# Nanobody changes against the peptide methionine sulfoxide reductase MsrA: questions and worked answers

The target is the peptide methionine sulfoxide reductase MsrA from a Candidatus Melainabacteria bacterium.

Target: MRHLDVGYFAGGCFWGVQDEFNRAPGVVSTIVGYCGGITRAPTYESVCRHGTKHAETVRVVYDPGKTTFKALTSYFLDIHDPTTVNRQGPDIGDQYRSAIFFEGEKQKEEALQAIESKNASLPKNSSVVTALDKFVVFYTAEDYHQNYISRTGDASCHVR

Starting nanobody: QVQLQESGGGLVQAGGSLRLSCAASGTISSLYSAGWYRQAPGKERELVAGITIFGPPGYADSVKSRFTISRDNAKNTVYLQMNSLKPEDTAVYYCAAKGPANLYKIYWGQGTQVTVSS

Co-folded model of the target and the binder:
């Protein structure tokens, strides 16, 4: 029986972030949901109305024999804009913030290393502002959000 | 190719109103997320308002209550209603759009000038 690890990443709309992680080497499964806020049992509607402090988050299950938390964090930092506070491009709101919810000191250290490497690759006046918070609880989002891009046929893939 | 075309800019007196439109065409069949940015002379481009297909619109503090972003998904068009305009709102206004699958790919319009007379 293979040991699997879990990472929690928030990088804007979780539809797009989930789709990117589903293509990442070593990722076994993903679930979209809500993390990092102050309310219990959030819904998509309550998160969108503000006040919950939850981020749209992807729970990433991965095989540590095929990838690492550091590698997944580096991937995460490349698939979204980690330099804006409480938004992702034109998506305004704290639910769209860049955040990593870590479990244990090893994940924290690996995330810091990936952030340092990403910062070195950015223009002088730009830096990673990704929140690095301790994981507490993950609330699974409604079924219709799960794997939305792959299920609906991706008309928005034309944006690539 | 995605093409964004802004319209509705122009010269208006302080206290007046304008409505900007942004029509999307090309290979995108629907806007996932869209917004309005502006750039005043000598300033950095700033996000003014944003809207997704899911959540309520969001606004920069400087325009909250005066500007309203809306969308017509059938027409692939996004609007910015600007009321109670101030000289400080003078800028080139840019429409921006993105799809959920292509992070970092933001499509920009060419911009429309809004000038609020003193």
């Amino acid at each position: 029986m293979r040991h699997l690890d879990v990472g929690y990443f928030a990088g804007g709309c979780f539809w797009g972030v989930q789709d990117e992680f589903n293509r990442a080497p070593g990722v076994v499964s993903t679930i979209v949901g809500y993390c990092g806020g102050i309310t219990r049992a959030p819904t998509y509607e309550s998160v969108c109305r503000h006040g919950t402090k939850h981020a749209e988050t992807v729970r990433v299950v991965y095989d540590p024999g095929k990838t690492t938390f550091k590698a997944l964090t580096s991937y995460f930092l490349d698939i979204h804009d980690p330099t804006t506070v409480n938004r992702q491009g034109p998506d305004i709101g704290d639910q769209y913030r860049s955040a990593i919810f870590f479990e244990g000191e090893k994940q924290k250290e690996e995330a810091l290393q990936a952030i340092e490497s990403k910062n070195a690759s950015l223009p002088k006046n730009s830096s990673v502002v990704t929140a690095l918070d301790k994981f507490v609880v993950f609330y699974t989002a409604e079924d219709y959000h799960q794997n939305y891009i792959s299920r609906t046929g991706d008309a928005s893939c034309h944006v690539r | 190719q995605v093409q964004l075309q802004e319209s509705g800019g122009g010269l208006v007196q302080a206290g007046g109103s304008l409505r900007l439109s942004c029509a999307a065409s090309g290979t995108i069949s629907s806007l996932y997320s869209a917004g309005w940015y502006r750039q005043a002379p000598g300033k950095e481009r700033e996000l003014v308002a944003g809207i997704t297909i899911f959540g309520p619109p969001g606004y920069a503090d400087s325009v909250k209550s005066r500007f309203t972003i809306s969308r017509d998904n059938a027409k692939n068009t996004v609007y910015l209603q600007m009321n109670s305009l101030k000289p400080e709102d003078t800028a080139v206004y840019y429409c921006a759009a993105k799809g959920p699958a292509n992070l970092y790919k933001i499509y920009w319009g060419q911009g429309t000038q809004v000038t609020v007379s003193s």

Every structure and binding outcome here is a computed estimate drawn from predicted interfaces; none has been measured.

1. Take the starting nanobody as the first reference, numbered sequentially along its chain. Pick the right word for the predicted binding of N102G, in CDR3: stronger or weaker? Weaker, and by a large margin. N102 has no steady contact with the target in the reference, and the model gives G102 no reliable position. The contacts therefore don't explain the loss. N102 stays.

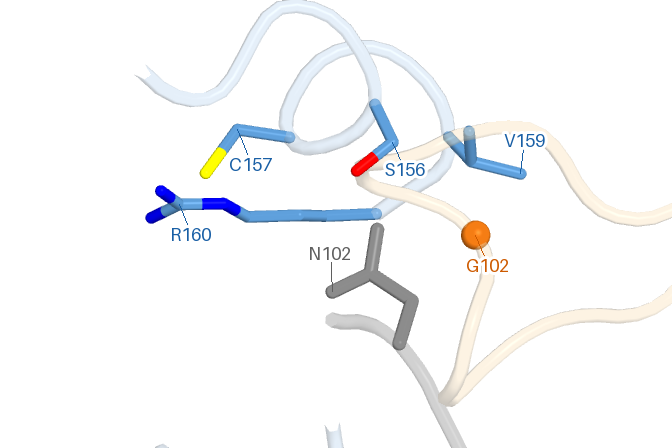
Close-up of N102G laid onto the earlier design's pose, with the old side chain gray, the new one orange and target residues S156, C157, V159 and R160 blue. Throughout, dashed lines are the polar contacts of just the one model drawn; the text follows the consensus of the predictions, so the two can differ.

2. Would T27Y + P56T, in CDR1 and CDR2, likely compromise the nanobody's hold on the target? Yes, the prediction is a much weaker hold. T27 has no steady contact, but P56 packs against the target's C48. Neither new residue is placed dependably. Threonine is more polar than proline and may suit that contact less well, though the pair can't be separated. The reference is unchanged.

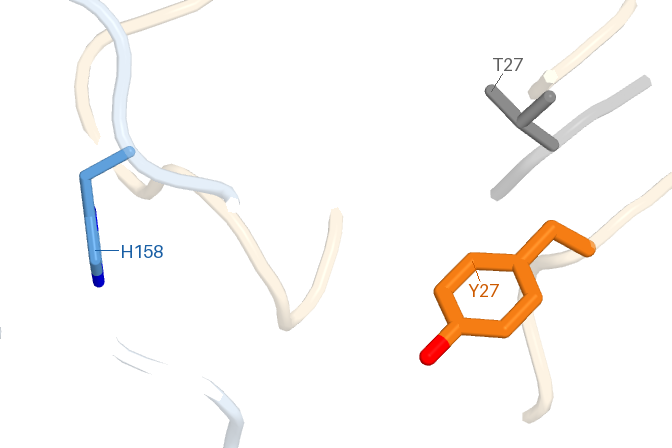
Close-up of T27Y, with target residue H158 drawn.

3. Say whether T52Q + P100L, in CDR2 and CDR3, raises predicted binding. It doesn't; binding is about flat. T52 packs on the target's D91, while Q52 also hydrogen-bonds to D91 and reaches Y96. P100 only grazes G16, I149 and S156, while L100 packs on W15. The longer side chains plausibly explain the added contacts, but these bring no clear gain. Neither change is kept.

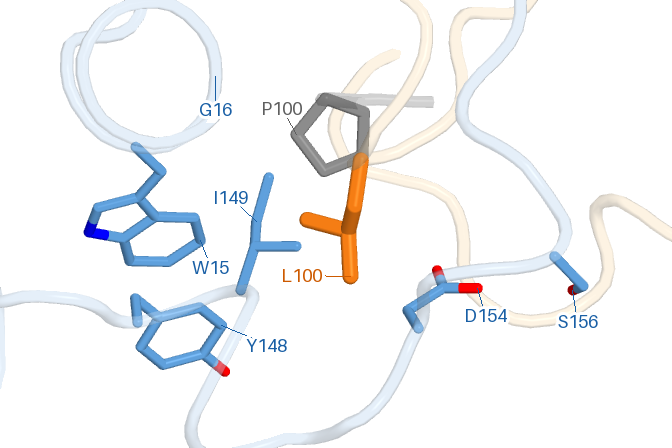
Close-up of P100L, with target residues W15, G16, Y148, I149, D154 and S156 drawn.

4. How does A34R + G99D + L103F + Y107E alter the way the nanobody recognises the target? Recognition is predicted to worsen. In the reference, CDR1's A34 lightly touches the target's P90, and CDR3's L103 packs on I79 and H80. G99 and Y107, also in CDR3, have no steady contact. The new side chains can't be placed with confidence. Putting a charge at position 34, beside a proline, may hurt, but four changes together leave the cause open. The reference stands.

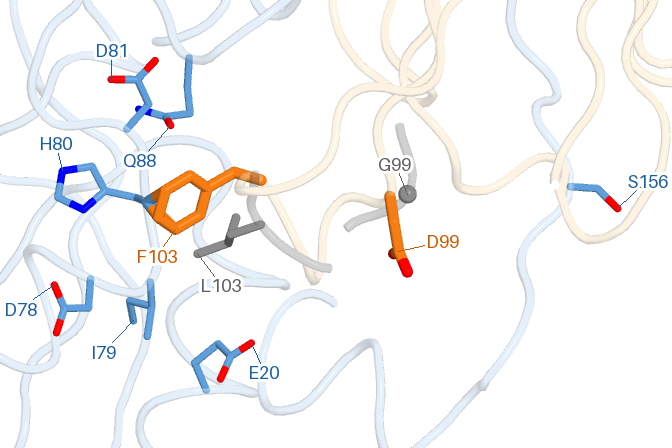
Close-up of L103F and G99D, with target residues E20, D78, I79, H80, D81, Q88 and S156 drawn.

5. I'm curious, and would appreciate your insight, about whether K98Y + I106A, both in CDR3, leaves the target bound more firmly than the reference does. No, less firmly, by prediction. K98 packs on the target's P90 and forms a salt bridge with D91; I106 just brushes G89. The new contacts can't be read reliably. Tyrosine lacks lysine's positive charge, so losing the salt bridge is a likely factor, though I106A may contribute. K98 and I106 remain.

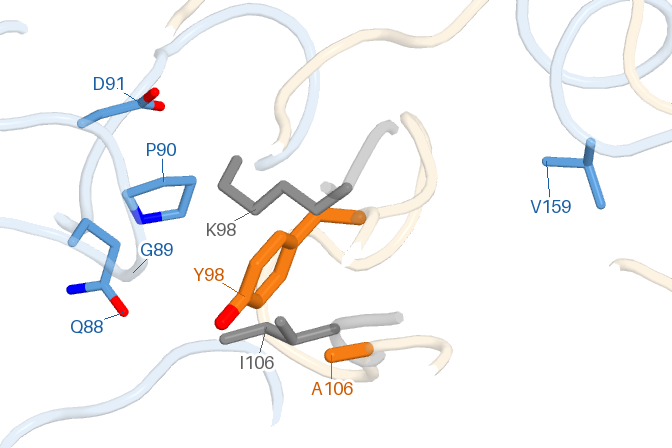
Close-up of K98Y and I106A, with target residues Q88, G89, P90, D91 and V159 drawn.

6. What verdict would you give S33F + I51R + G55S + Y107W for binding the target? Unfavourable; predicted binding drops sharply. CDR1's S33 hydrogen-bonds to the target's D91. In CDR2, I51 lightly touches P90, and G55 does the same to Y44 and C48. CDR3's Y107 has no steady contact. No replacement has a trustworthy position. Phenylalanine's side chain can't hydrogen-bond as serine's can, which may matter, but the four effects are entangled. None is adopted.

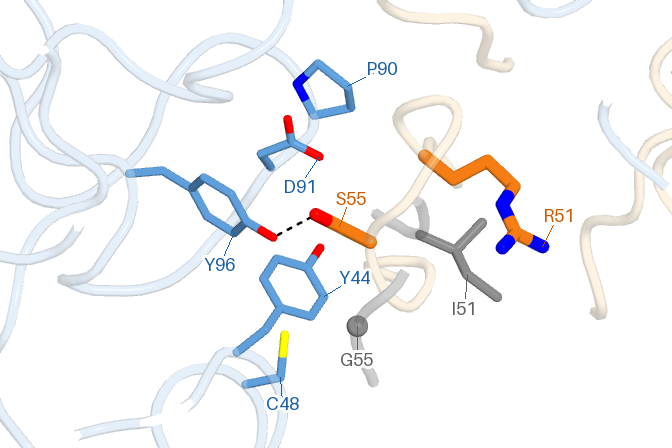
Close-up of G55S and I51R, with target residues Y44, C48, P90, D91 and Y96 drawn.

7. Pick the right word for the predicted binding of A34M + T52N + N102G + Y104I: stronger or weaker? Neither; about equal. M34 touches P90 as lightly as A34 did. N52 exchanges packing on D91 for a hydrogen bond to Y96, and G102 still lacks a steady contact. CDR3's Y104 hydrogen-bonds to the target's backbone at L77 and H80 and packs on D78, I79, H80 and D81; I104 keeps only the packing on I79 and H80. The pose also shifts. Isoleucine, being nonpolar, loses the hydrogen bonds, and something in the set may offset that. The reference is kept.

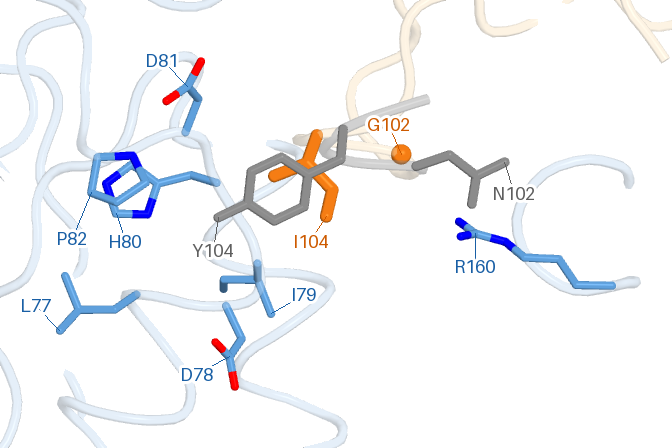
Close-up of Y104I and N102G, with target residues L77, D78, I79, H80, D81, P82 and R160 drawn.

8. Would T52Q + Y104I, in CDR2 and CDR3, likely compromise the hold on the target? Unlikely; the hold is predicted to tighten. Q52 hydrogen-bonds to the target's D91 and Y96 and packs on both, where T52 only packed on D91. I104 gives up Y104's backbone hydrogen bonds but stays packed on I79 and H80, and the pose shifts. Glutamine's longer polar side chain may help repay what the tyrosine gave, though the pair shares any credit. Both changes go into the new reference.

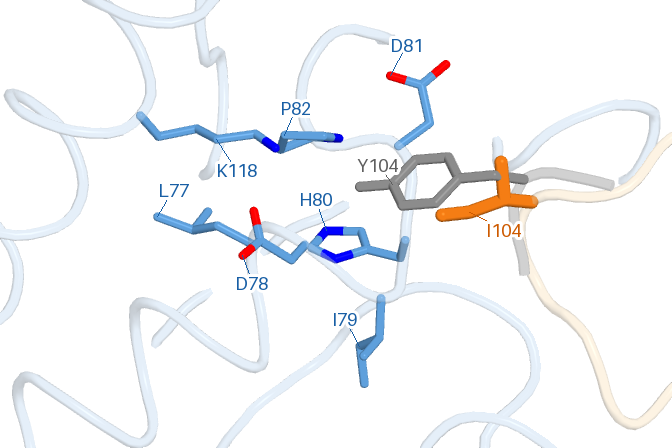
Close-up of Y104I, with target residues L77, D78, I79, H80, D81, P82 and K118 drawn.

9. Say whether S29R + S33D + F54N + I104L raises predicted binding. It doesn't; it lowers it greatly. S29 in CDR1 has no steady contact, but its neighbour S33 hydrogen-bonds to the target's D91. CDR2's F54 packs on W15, Y44 and Y144, and CDR3's I104 on I79 and H80. The new side chains have no dependable placement. Aspartate at 33 would set a negative charge near the negative D91, a plausible cost among several. All four changes are dropped.

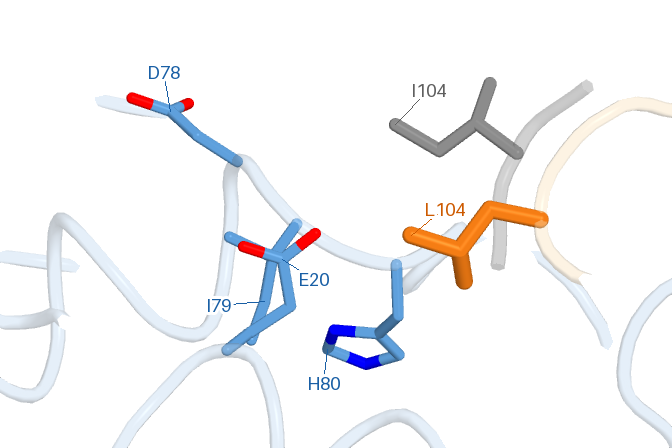
Close-up of I104L laid onto the earlier design's pose, with target residues E20, D78, I79 and H80 drawn.

10. How does A34V, in CDR1, alter the way the nanobody recognises the target? Recognition is predicted to be essentially unchanged. A34 and V34 both touch the target's P90 only lightly. Both are small and nonpolar, which probably explains the flat result. A34 stays in the reference for now.

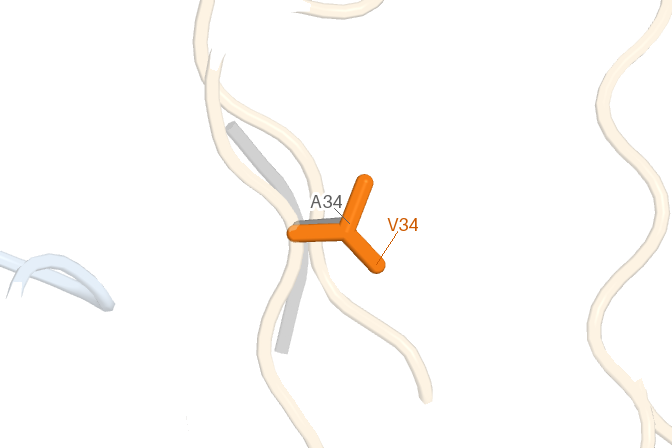
Close-up of A34V, with no target residue close enough to be drawn.

11. I'm curious, and would appreciate your insight, about whether G35I, in CDR1, leaves the target bound more firmly than the reference does. No, far less firmly, by prediction. G35 makes only light contact with the target's P90, and I35 can't be placed reliably. This change stands alone, so the loss belongs to it. Isoleucine's bulk may not fit where glycine has no side chain. G35 is retained.

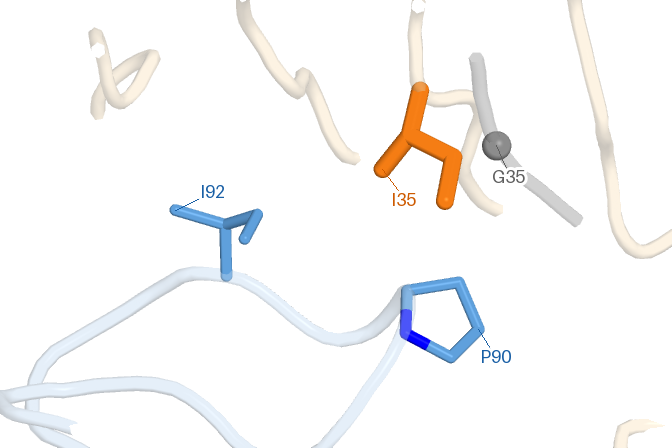
Close-up of G35I, with target residues P90 and I92 drawn.

12. What verdict would you give I106L, in CDR3, for binding the target? Favourable; predicted binding goes up. I106 merely brushes the target's G89, whereas L106 packs on P90. Elsewhere, Q52 loses its hydrogen bond to D91. Nonpolar packing against the proline probably outweighs that loss. This is a single change, so the gain is its own, and L106 joins the reference.

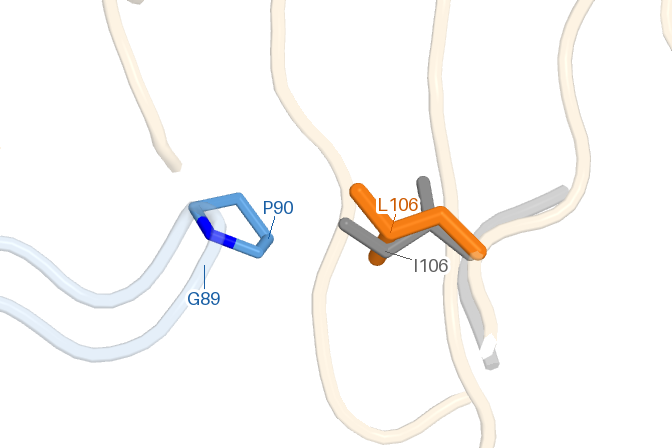
Close-up of I106L, with target residues G89 and P90 drawn.

13. Pick the right word for the predicted binding of A34V + P100L + A101S + N102G: stronger or weaker? Stronger. V34 still touches P90 lightly. In CDR3, P100 packs on the target's I149 and C157, while L100 packs on W15 and I149. A101 grazes D19, E20 and I149; S101 grazes only I149. G102 gains a slight touch on E20. Elsewhere, Y32 gains a hydrogen bond to Y96, Q52 swaps its bond to Y96 for one to D91, and L103 stops packing on H80. Leucine against W15 is a natural nonpolar match, but the credit belongs to the set. All four changes are carried forward.

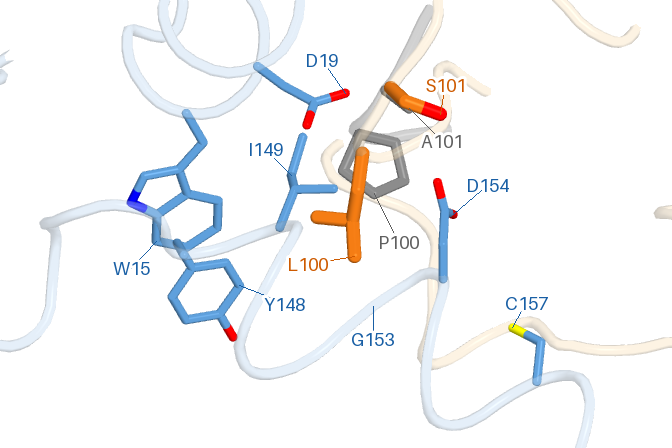
Close-up of P100L and A101S, with target residues W15, D19, Y148, I149, G153, D154 and C157 drawn.

14. Would G58I + L103M, in CDR2 and CDR3, likely compromise the hold on the target? Yes, severely, by prediction. G58 lightly touches the target's I92, and L103 packs on E20. Neither replacement has a reliable position. Isoleucine is far bulkier than glycine and may crowd its surroundings, but the two effects can't be told apart. G58 and L103 stay.

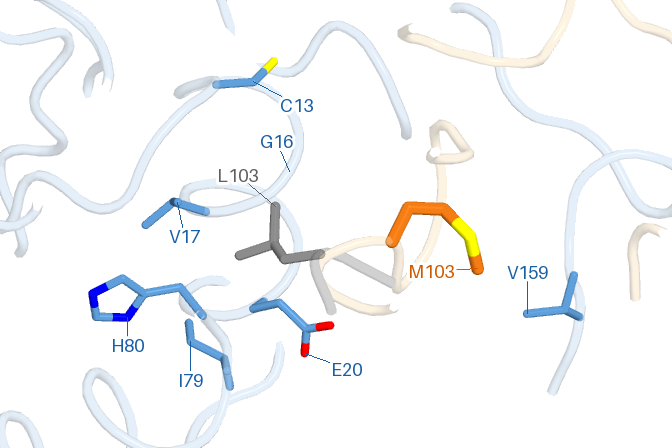
Close-up of L103M, with target residues C13, G16, V17, E20, I79, H80 and V159 drawn.

15. Say whether L31I + G99L, in CDR1 and CDR3, raises predicted binding. It does. Yet neither position has a steady contact with the target, before or after, so the contacts don't explain the gain. Nor can it be assigned to one change. I31 and L99 both enter the reference.

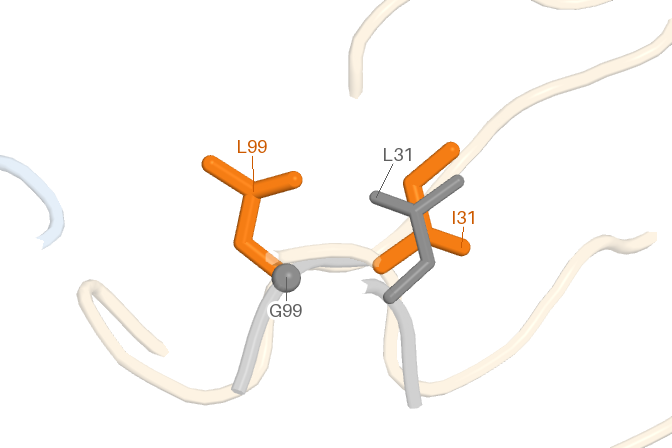
Close-up of G99L and L31I, with no target residue close enough to be drawn.

16. How does G58D + L103I + K105P + Y107H alter the way the nanobody recognises the target? Recognition is predicted to worsen. D58 packs on the target's I92, which G58 only touched. L103 packs on G16, V17, E20, I79 and H80; I103 keeps G16, V17 and H80, adds Q88, and loses E20 and I79. K105 and Y107 each give up a light touch on R160. Framework residue E44 gains a hydrogen bond to N125, and Q52 one to Y96, but Y32 loses its bond to Y96, I53 its packing on W15 and P56 its packing on C48. The lost nonpolar packing probably matters more than the new polar contacts. The reference holds.

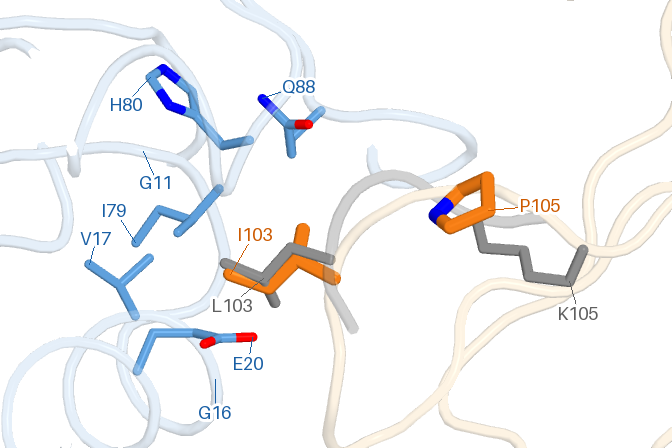
Close-up of L103I and K105P, with target residues G11, G16, V17, E20, I79, H80 and Q88 drawn.

17. I'm curious, and would appreciate your insight, about whether Y32M + S33G, both in CDR1, leaves the target bound more firmly than the reference does. No, far less firmly, by prediction. Y32 packs on the target's C13, W15 and D91 and hydrogen-bonds to Y96; M32 keeps only W15. S33's hydrogen bond to D91 disappears with G33, and L103 loses its packing on G16, V17 and I79. Neither new side chain can replace the lost hydrogen bonds, a likely reason for the drop. Y32 and S33 remain.

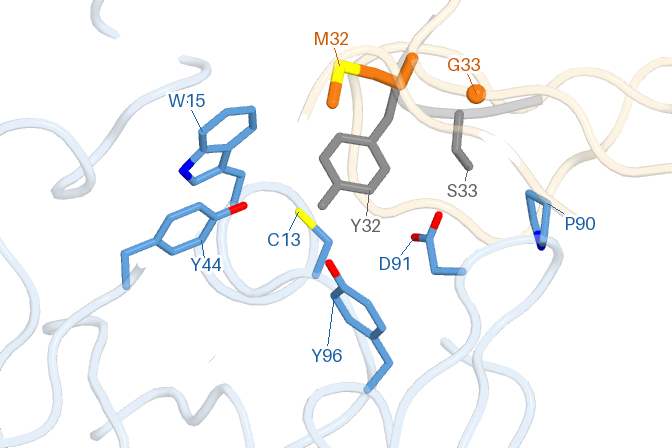
Close-up of Y32M and S33G, with target residues C13, W15, Y44, P90, D91 and Y96 drawn.

The best design overall is therefore the reference left by L31I + G99L, predicted to bind far better than the starting nanobody. It carries L31I, A34V, T52Q, G99L, P100L, A101S, N102G, Y104I and I106L.

Final nanobody: QVQLQESGGGLVQAGGSLRLSCAASGTISSIYSVGWYRQAPGKERELVAGIQIFGPPGYADSVKSRFTISRDNAKNTVYLQMNSLKPEDTAVYYCAAKLLSGLIKLYWGQGTQVTVSS

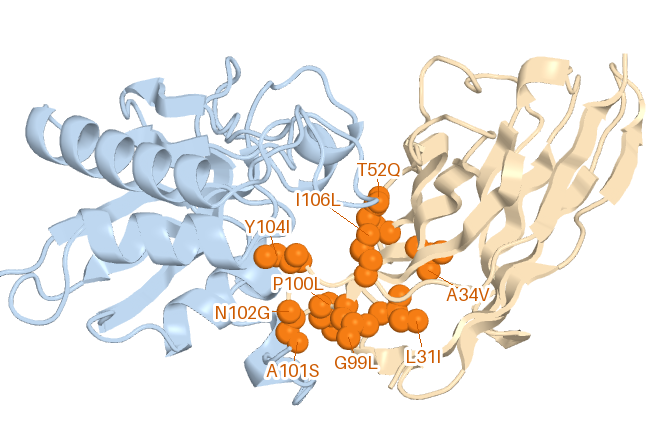
The whole final complex, with the target pale blue, the binder pale orange and the side chains that differ from the start shown as orange spheres.

What does this target want from a binder? The predictions favor polar and charged partners for its D91: a small hydroxyl at S33, a positive charge at K98 and a long polar side chain at Q52. Every replacement of S33 or K98 came in a losing set, though never alone. Around W15, they favor aromatic Y32 and F54 with nonpolar I53 and L100. Near I79 and H80, they favor leucine at 103, where phenylalanine, methionine and isoleucine all came in losing sets; I104 also serves there. L106 against P90 has the clearest support, having been tested alone. P56 against C48 looks worth keeping. The predictions advise against bulk at G35 and, less certainly, against changing G58. Position 34 tolerates small or nonpolar side chains, while arginine came only in a losing set. Position 102 depends on context: glycine was costly alone in the starting design, yet sits in the best one.